# Nanobody design against a GIY-YIG domain-containing protein

The target is a GIY-YIG domain-containing protein from Ermolyevavirinae.

Target sequence: MKLTHIIEQADKHGDFYLYYRKHTGKGTTYLVGTTDFDNKYIQAKHASGKAGVRANLSLESAQAEAASENGILVFSWTNDKFRLIHAQDVRRMSPLAAELRNGRNR

Starting nanobody, numbered sequentially along the chain: EVQLVESGGGLVQPGGSLRLSCAASGFTLEYYGISWVRQAPGKGLEWIGRIWPTGSTDYNPSLKSLVTISRDNSKNTLYLQMNSLRAEDTATYYCARGRSYRARGLKIWGQGTTVTVSS

Structure prediction before any mutation:
Amino acid sequence: MKLTHIIEQADKHGDFYLYYRKHTGKGTTYLVGTTDFDNKYIQAKHASGKAGVRANLSLESAQAEAASENGILVFSWTNDKFRLIHAQDVRRMSPLAAELRNGRNR
Amino acid sequence: EVQLVESGGGLVQPGGSLRLSCAASGFTLEYYGISWVRQAPGKGLEWIGRIWPTGSTDYNPSLKSLVTISRDNSKNTLYLQMNSLRAEDTATYYCARGRSYRARGLKIWGQGTTVTVSS
Repeated sequence: MKLTHIIEQADKHGDFYLYYRKHTGKGTTYLVGTTDFDNKYIQAKHASGKAGVRANLSLESAQAEAASENGILVFSWTNDKFRLIHAQDVRRMSPLAAELRNGRNR
Repeated sequence: EVQLVESGGGLVQPGGSLRLSCAASGFTLEYYGISWVRQAPGKGLEWIGRIWPTGSTDYNPSLKSLVTISRDNSKNTLYLQMNSLRAEDTATYYCARGRSYRARGLKIWGQGTTVTVSS
């Protein structure tokens, strides 16, 4: 998918399923994540320095670095840390609310 | 440093047209939803519209026929085209974005550019 489309969908969904290809393996996997970093839990995880983005690197700068690599920086609820997902590996996204409404458990 | 700087305001006659610019620095404009917002003297903020990363646009329905939002990614610049201007369009015009990739919760604002519609 194009990075601009991924970023726009992430914003529109809020919390989302992100389906992506693992670059070290076969097949498709997923995470549950967000790009709404104003969340107090996420801010505390960033401040800890142990969630995949150093505490002294602003999240704005971390997002810019991810974009320079054609990637999106997300906070993964699944992994309890920040993740960089390259746009070429993204297969699809869906809103978390829609998945829960449909009775799917992912 | 993340900044937005509006320009292109000034005095214009009723029925006239004007294009405002919003120059972005410190970030790549294309990856953020950016809004235009205005404030008439003594009034509250009025949302005009937004451009999404894909280039798609949303508009305030009451203004949709009068405004067009566009973007030049090579110049990292957003535009607001306004047509058929009236006295009630006199306002300070701002561009604004959210703190992260989120377009909601406008946190980063330009200083504004003032448009005066008067004969």

All structures and outcomes described here are computed predictions, and none has been checked by experiment.

## CDR2 and CDR3 along the target's N-terminal helix

The first candidate combines T54S in CDR2 with R102P in CDR3 and ranks lower than the starting design, which remains the baseline. Binder T54 rests against target H5 and E8 and hydrogen-bonds to E8 through both backbone and side chain. Binder R102 forms a salt bridge with target D11 and touches T35 and D36. The candidate has no reliable pose, so its contacts cannot show which substitution is responsible.

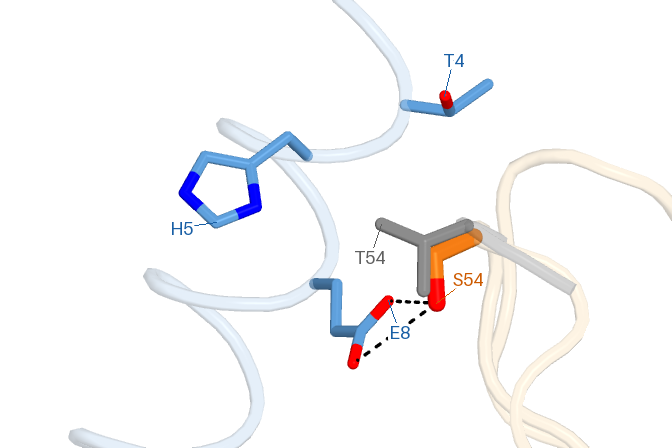
T54S, with the old side chain in gray, the new one in orange and target T4, H5 and E8 in blue. Here and below, any dashes link polar atoms that lie close in one sampled model; only those that persist from model to model count as bonds in the text.

T54S alone also comes out behind in the prediction, again without a dependable pose. Serine keeps threonine's hydroxyl but lacks its methyl group, which suggests that packing against the target helix matters alongside hydrogen bonding.

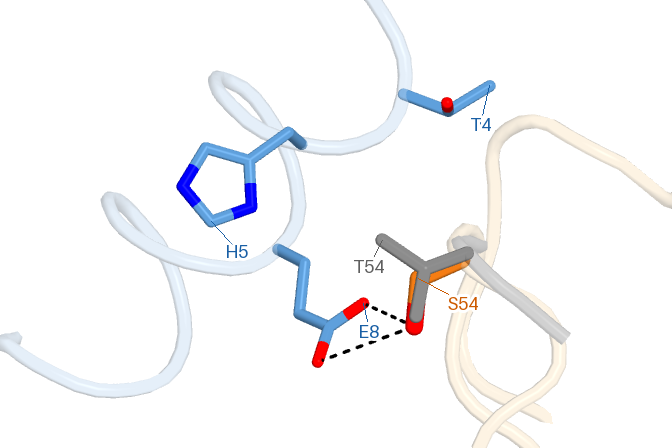
T54S beside target T4, H5 and E8.

Pairing P53R in CDR2 with R102K ranks far lower. Binder P53 fits against target T4 and E8, and arginine would put a long, charged chain in place of that compact, rigid ring. Lysine keeps the charge at 102 but changes its hydrogen-bonding geometry. With the pose uncertain, neither can be singled out.

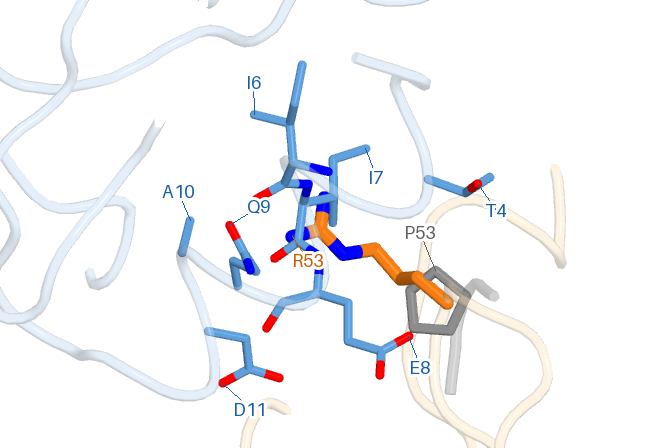
P53R laid onto the baseline pose, near target T4, I7, E8 and D11.

G105N in CDR3 comes out ahead in the prediction and becomes the baseline. Neither glycine nor asparagine holds a steady contact with the target. Nearby, binder R99 gains hydrogen bonds to the backbone of target A10 and D11 and a salt bridge with D36, while binder R102 loses its packing on D36. The benefit may be indirect, with a less flexible residue changing the loop's preferred shape.

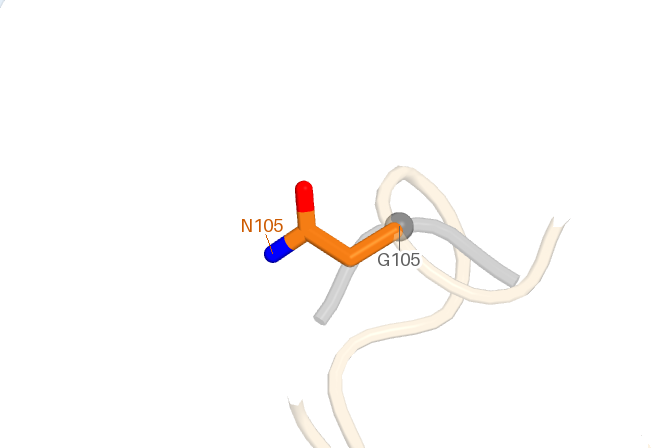
G105N, with no target residue close enough to be drawn.

On this baseline, T54S ranks far lower. Serine keeps the backbone and side-chain hydrogen bonds to target E8 but loses threonine's packing against T4, H5 and E8. Contacts also change elsewhere, with binder Y32 switching its hydrogen bond from target E60 to Q63. The local loss again suggests that the methyl group helps seat CDR2 on the helix.

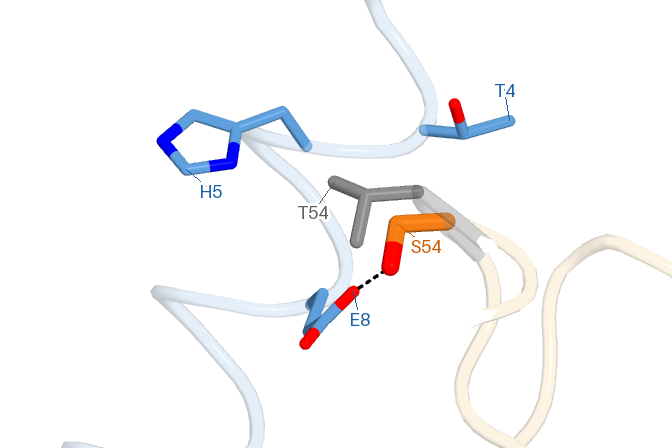
T54S next to target T4, H5 and E8.

## CDR3 and the target's acidic residues

The candidate carrying R97N and R99N, both in CDR3, falls far behind in the prediction. In the baseline, binder R97 forms a salt bridge with target E60, while binder R99 pairs with target D36 and hydrogen-bonds to A10, D11 and T35. Asparagine is shorter and neutral, so it cannot preserve the salt bridges. That is a plausible cause, though no reliable pose emerges and the substitutions are not tested separately.

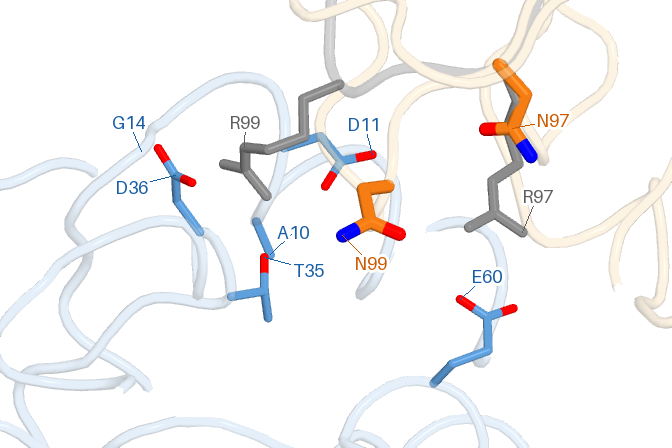
R97N and R99N laid onto the baseline pose, with target A10, D11, T35, D36 and E60.

T54S together with K107R in CDR3 ranks far lower. Binder S54 again keeps its hydrogen bonds and loses its packing. Binder K107 has a salt bridge with target D38, which arginine only grazes in a shifted pose. Since T54S alone is very costly on this baseline, the result says little about K107R.

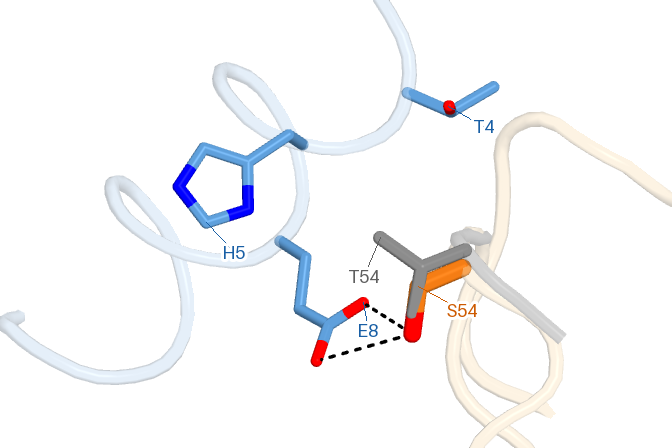
T54S shown with target T4, H5 and E8.

With I34T in CDR1 and A103S in CDR3, the design ranks higher, and both substitutions enter the baseline. Binder position 34 has no steady target contact before or after. A103 has none in the previous baseline either, whereas S103 hydrogen-bonds to target D11 through its backbone and its hydroxyl, a good match for a carboxylate.

The pose also shifts. Binder R99 leaves the backbone of target A10 and D11 and pairs with D38, while binder S100 gains a hydrogen bond to the backbone of target T35 and contact with F37. Serine offers the more visible explanation, but an indirect contribution from I34T cannot be excluded.

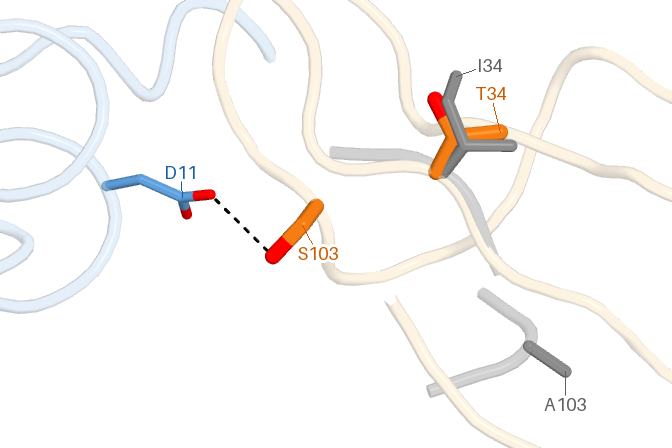
A103S and I34T with target D11, the old binder laid onto the new pose.

S100D in CDR3 comes out behind in the prediction. Aspartate keeps the contact with target F37 and trades serine's hydrogen bond to T35 for bonds to the backbone of F37 and D38. It also brings a negative charge close to target D36, and that repulsion probably outweighs the new bonds.

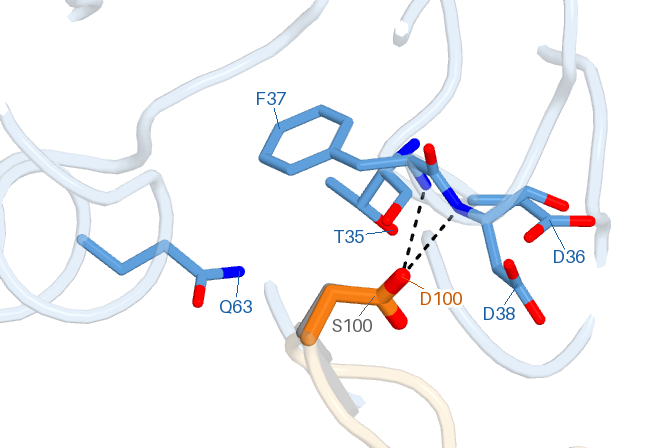
S100D among target T35, D36, F37, D38 and Q63.

At the neighboring position, Y101N ranks far lower. The binder's tyrosine lies against target I7, T35, Q63 and I72, spanning residues that are distant in sequence. Small, polar asparagine offers little to the isoleucines. Lost packing is the likely cause, although the candidate has no trustworthy pose to confirm it.

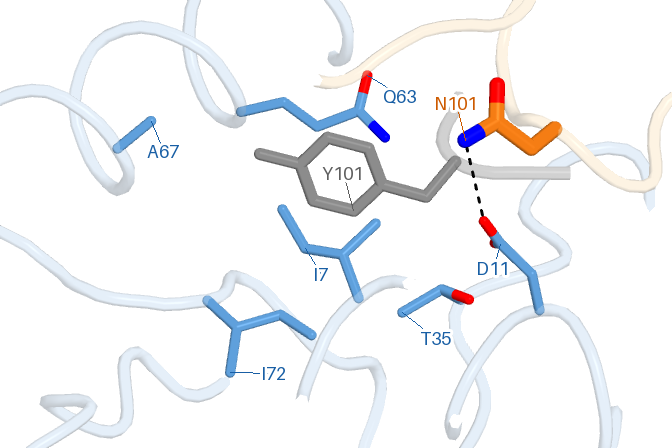
Y101N with target I7, D11, T35, Q63, A67 and I72.

S103G puts the design far behind in the prediction. Glycine retains the backbone hydrogen bond to target D11 but has no hydroxyl to offer, and binder R102 loses its bond to the D11 backbone and its contact with target T35. This supports a role for the serine side chain, though added loop flexibility may also contribute.

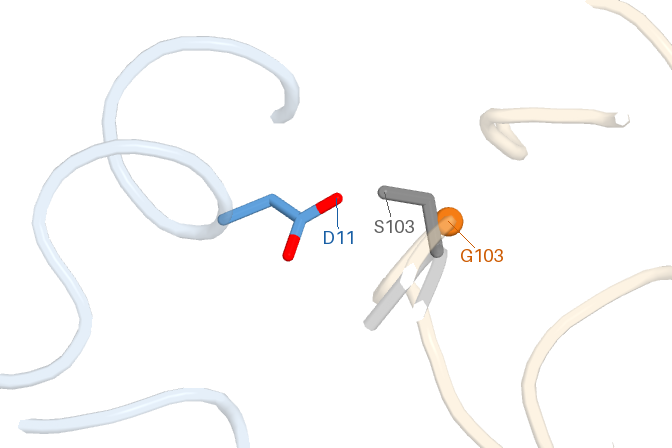
S103G beside target D11.

K107Y ranks far lower. In this baseline, the binder's lysine only brushes target D38, and tyrosine makes no lasting contact. Binder Y32 also loses its hydrogen bond to target E60. Removing a positive charge near an acidic loop may matter, but the contacts do not explain so large a drop.

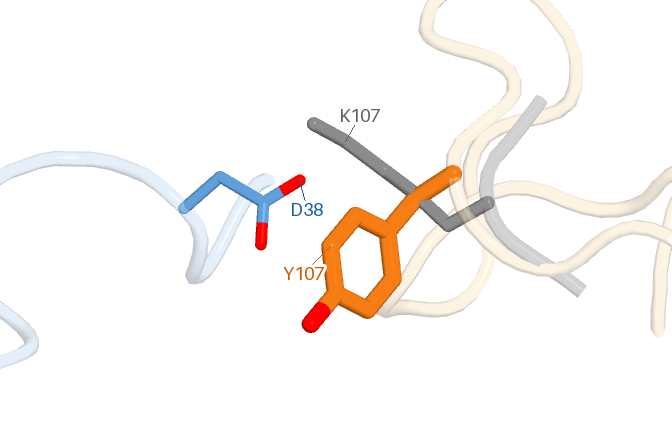
K107Y near target D38.

## CDR2 at target E8

The CDR2 substitutions T54R and S56P together come out far behind in the prediction. Arginine replaces the compact threonine that packs and hydrogen-bonds at target E8. Binder S56 makes only glancing contact with E8, but proline there could distort the loop. No pose is reliable, and either substitution could be responsible.

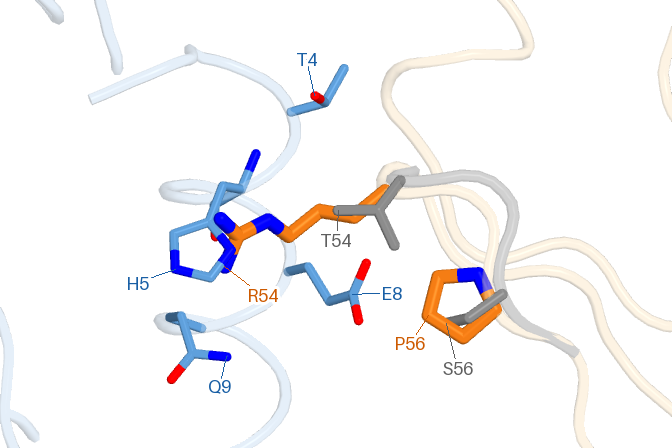
T54R and S56P laid onto the baseline pose, with target T4, H5, E8 and Q9.

## The middle of CDR3

R102S ranks higher and is carried into the baseline. Arginine has a salt bridge with target D11, a hydrogen bond to its backbone, and packing against D11, T35 and D36. Serine keeps only the contact with D36, while binder S56 gains a hydrogen bond to target E8. The local contacts do not explain the improvement. A small side chain may ease crowding or cost less to hold in place.

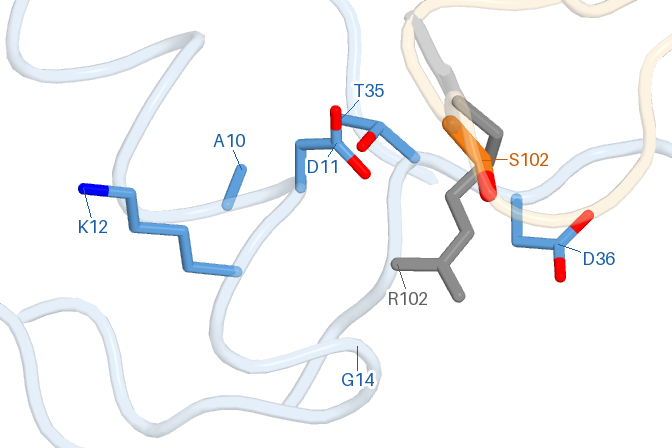
R102S among target A10, D11, K12, G14, T35 and D36.

Combining S102R with S103P leaves the candidate far behind in the prediction. The pose shifts, and neither residue holds a steady contact where the serines meet target D36 and D11. Proline has neither a hydroxyl nor a backbone NH, so it cannot donate the hydrogen bonds of binder S103. That loss probably adds to the cost of restoring arginine.

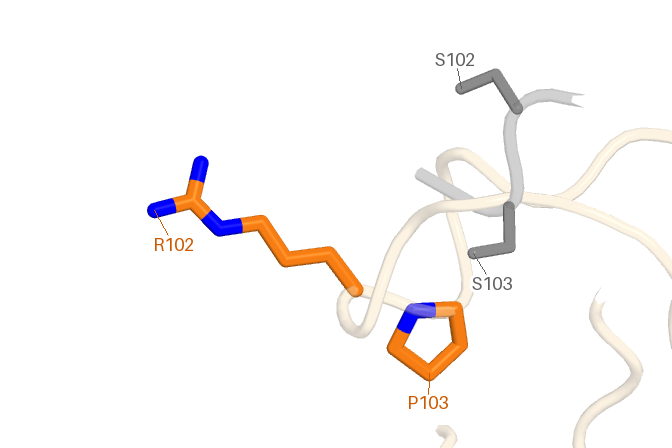
S102R and S103P, with the old binder laid onto the new pose and no target residue close enough to be drawn.

The Y101V candidate ranks far lower. Valine still touches target I7 and T35 but no longer reaches Q63 or I72. Hydrophobic character alone appears insufficient without the length and broad face of the ring.

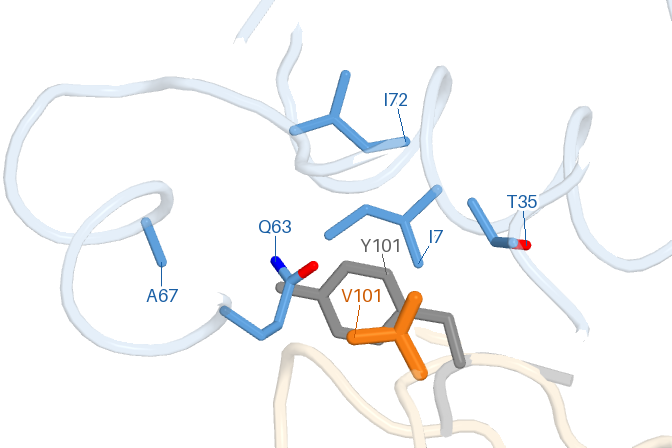
Y101V with target I7, T35, Q63, A67 and I72.

Y101R also comes out far behind in the prediction. Arginine gives up the tyrosine's packing and only skims target D11, and binder S100 loses its hydrogen bond to the backbone of target T35. Taken with asparagine and valine, this suggests that the site favors a side chain that is both large and mostly nonpolar.

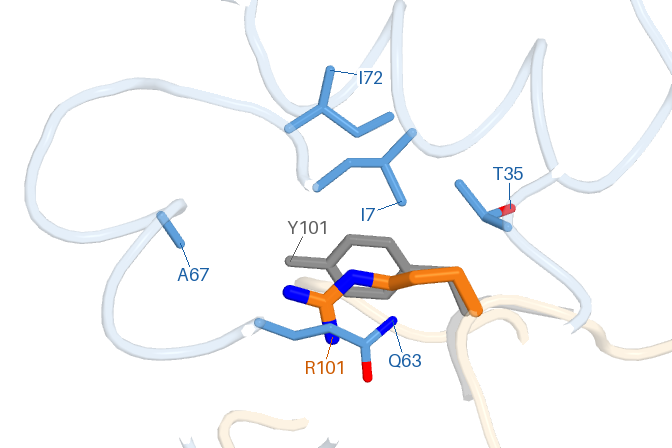
Y101R with target I7, T35, Q63, A67 and I72.

S102R with S103A, which restores the starting residues at both positions, ranks far lower. Arginine forms a salt bridge with target D36, and binder K107 gains one with target D38, but alanine keeps only the backbone hydrogen bond to target D11. The added charge pairs apparently fail to compensate for replacing the serines, though the share of each substitution is unresolved.

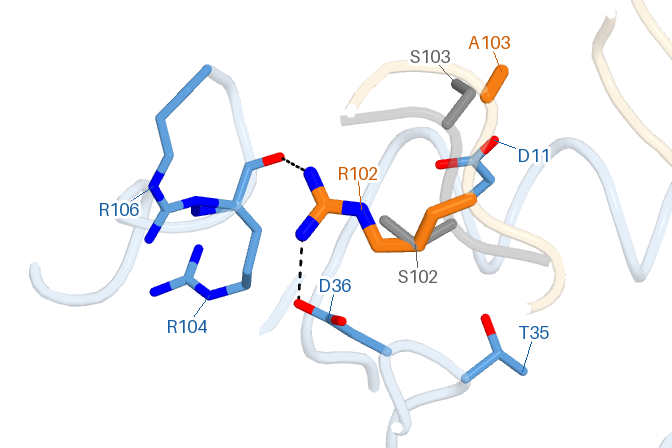
S102R and S103A near target D11, T35 and D36.

## The whole interface

The best design carries I34T, R102S, A103S and G105N. It ranks far higher than the starting nanobody, and its interface is predicted with confidence.

Final sequence: EVQLVESGGGLVQPGGSLRLSCAASGFTLEYYGTSWVRQAPGKGLEWIGRIWPTGSTDYNPSLKSLVTISRDNSKNTLYLQMNSLRAEDTATYYCARGRSYSSRNLKIWGQGTTVTVSS

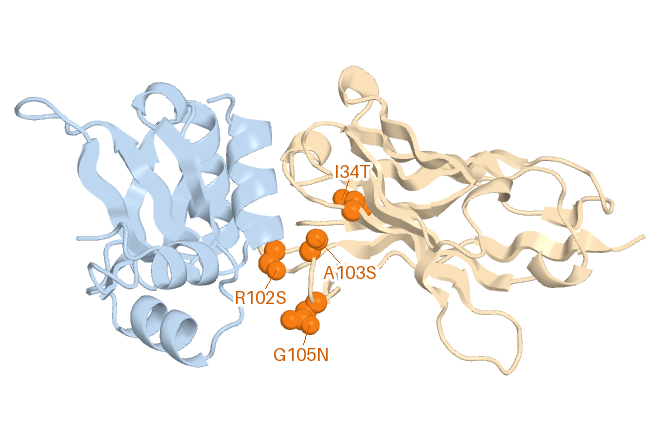
The final complex, with the target in pale blue, the binder in pale orange and the side chains that differ from the start as orange spheres.

In CDR3, the predictions favor a broad aromatic side chain flanked by small polar ones. Binder Y101 covers target I7, T35, Q63 and I72, and asparagine, valine and arginine all fall well short of it. Binder S100 meets the backbone of target T35, S102 rests against target D36, and S103 offers both backbone and hydroxyl to target D11. Binder N105 is favored over glycine despite having no steady contact, while T34 is supported only in combination with S103.

Along the N-terminal helix, the predictions favor compact residues at binder P53 and T54, with the clearest evidence for threonine's pairing of methyl and hydroxyl. Binder Y31 and W52 add aromatic packing there, though neither is varied. Positive charge appears useful at binder R97 and R99, which pair with target E60 and D38, and K107 is worth retaining.

The changes to avoid are trimming T54 to serine, removing the ring at 101 or the hydroxyl at 103, and placing an acidic residue at 100 beside target D36. Every candidate that introduces a proline also ranks lower, although each carries another substitution. Even on this acidic surface, a salt bridge does not guarantee better predicted binding: at binder position 102, serine comes out ahead of arginine.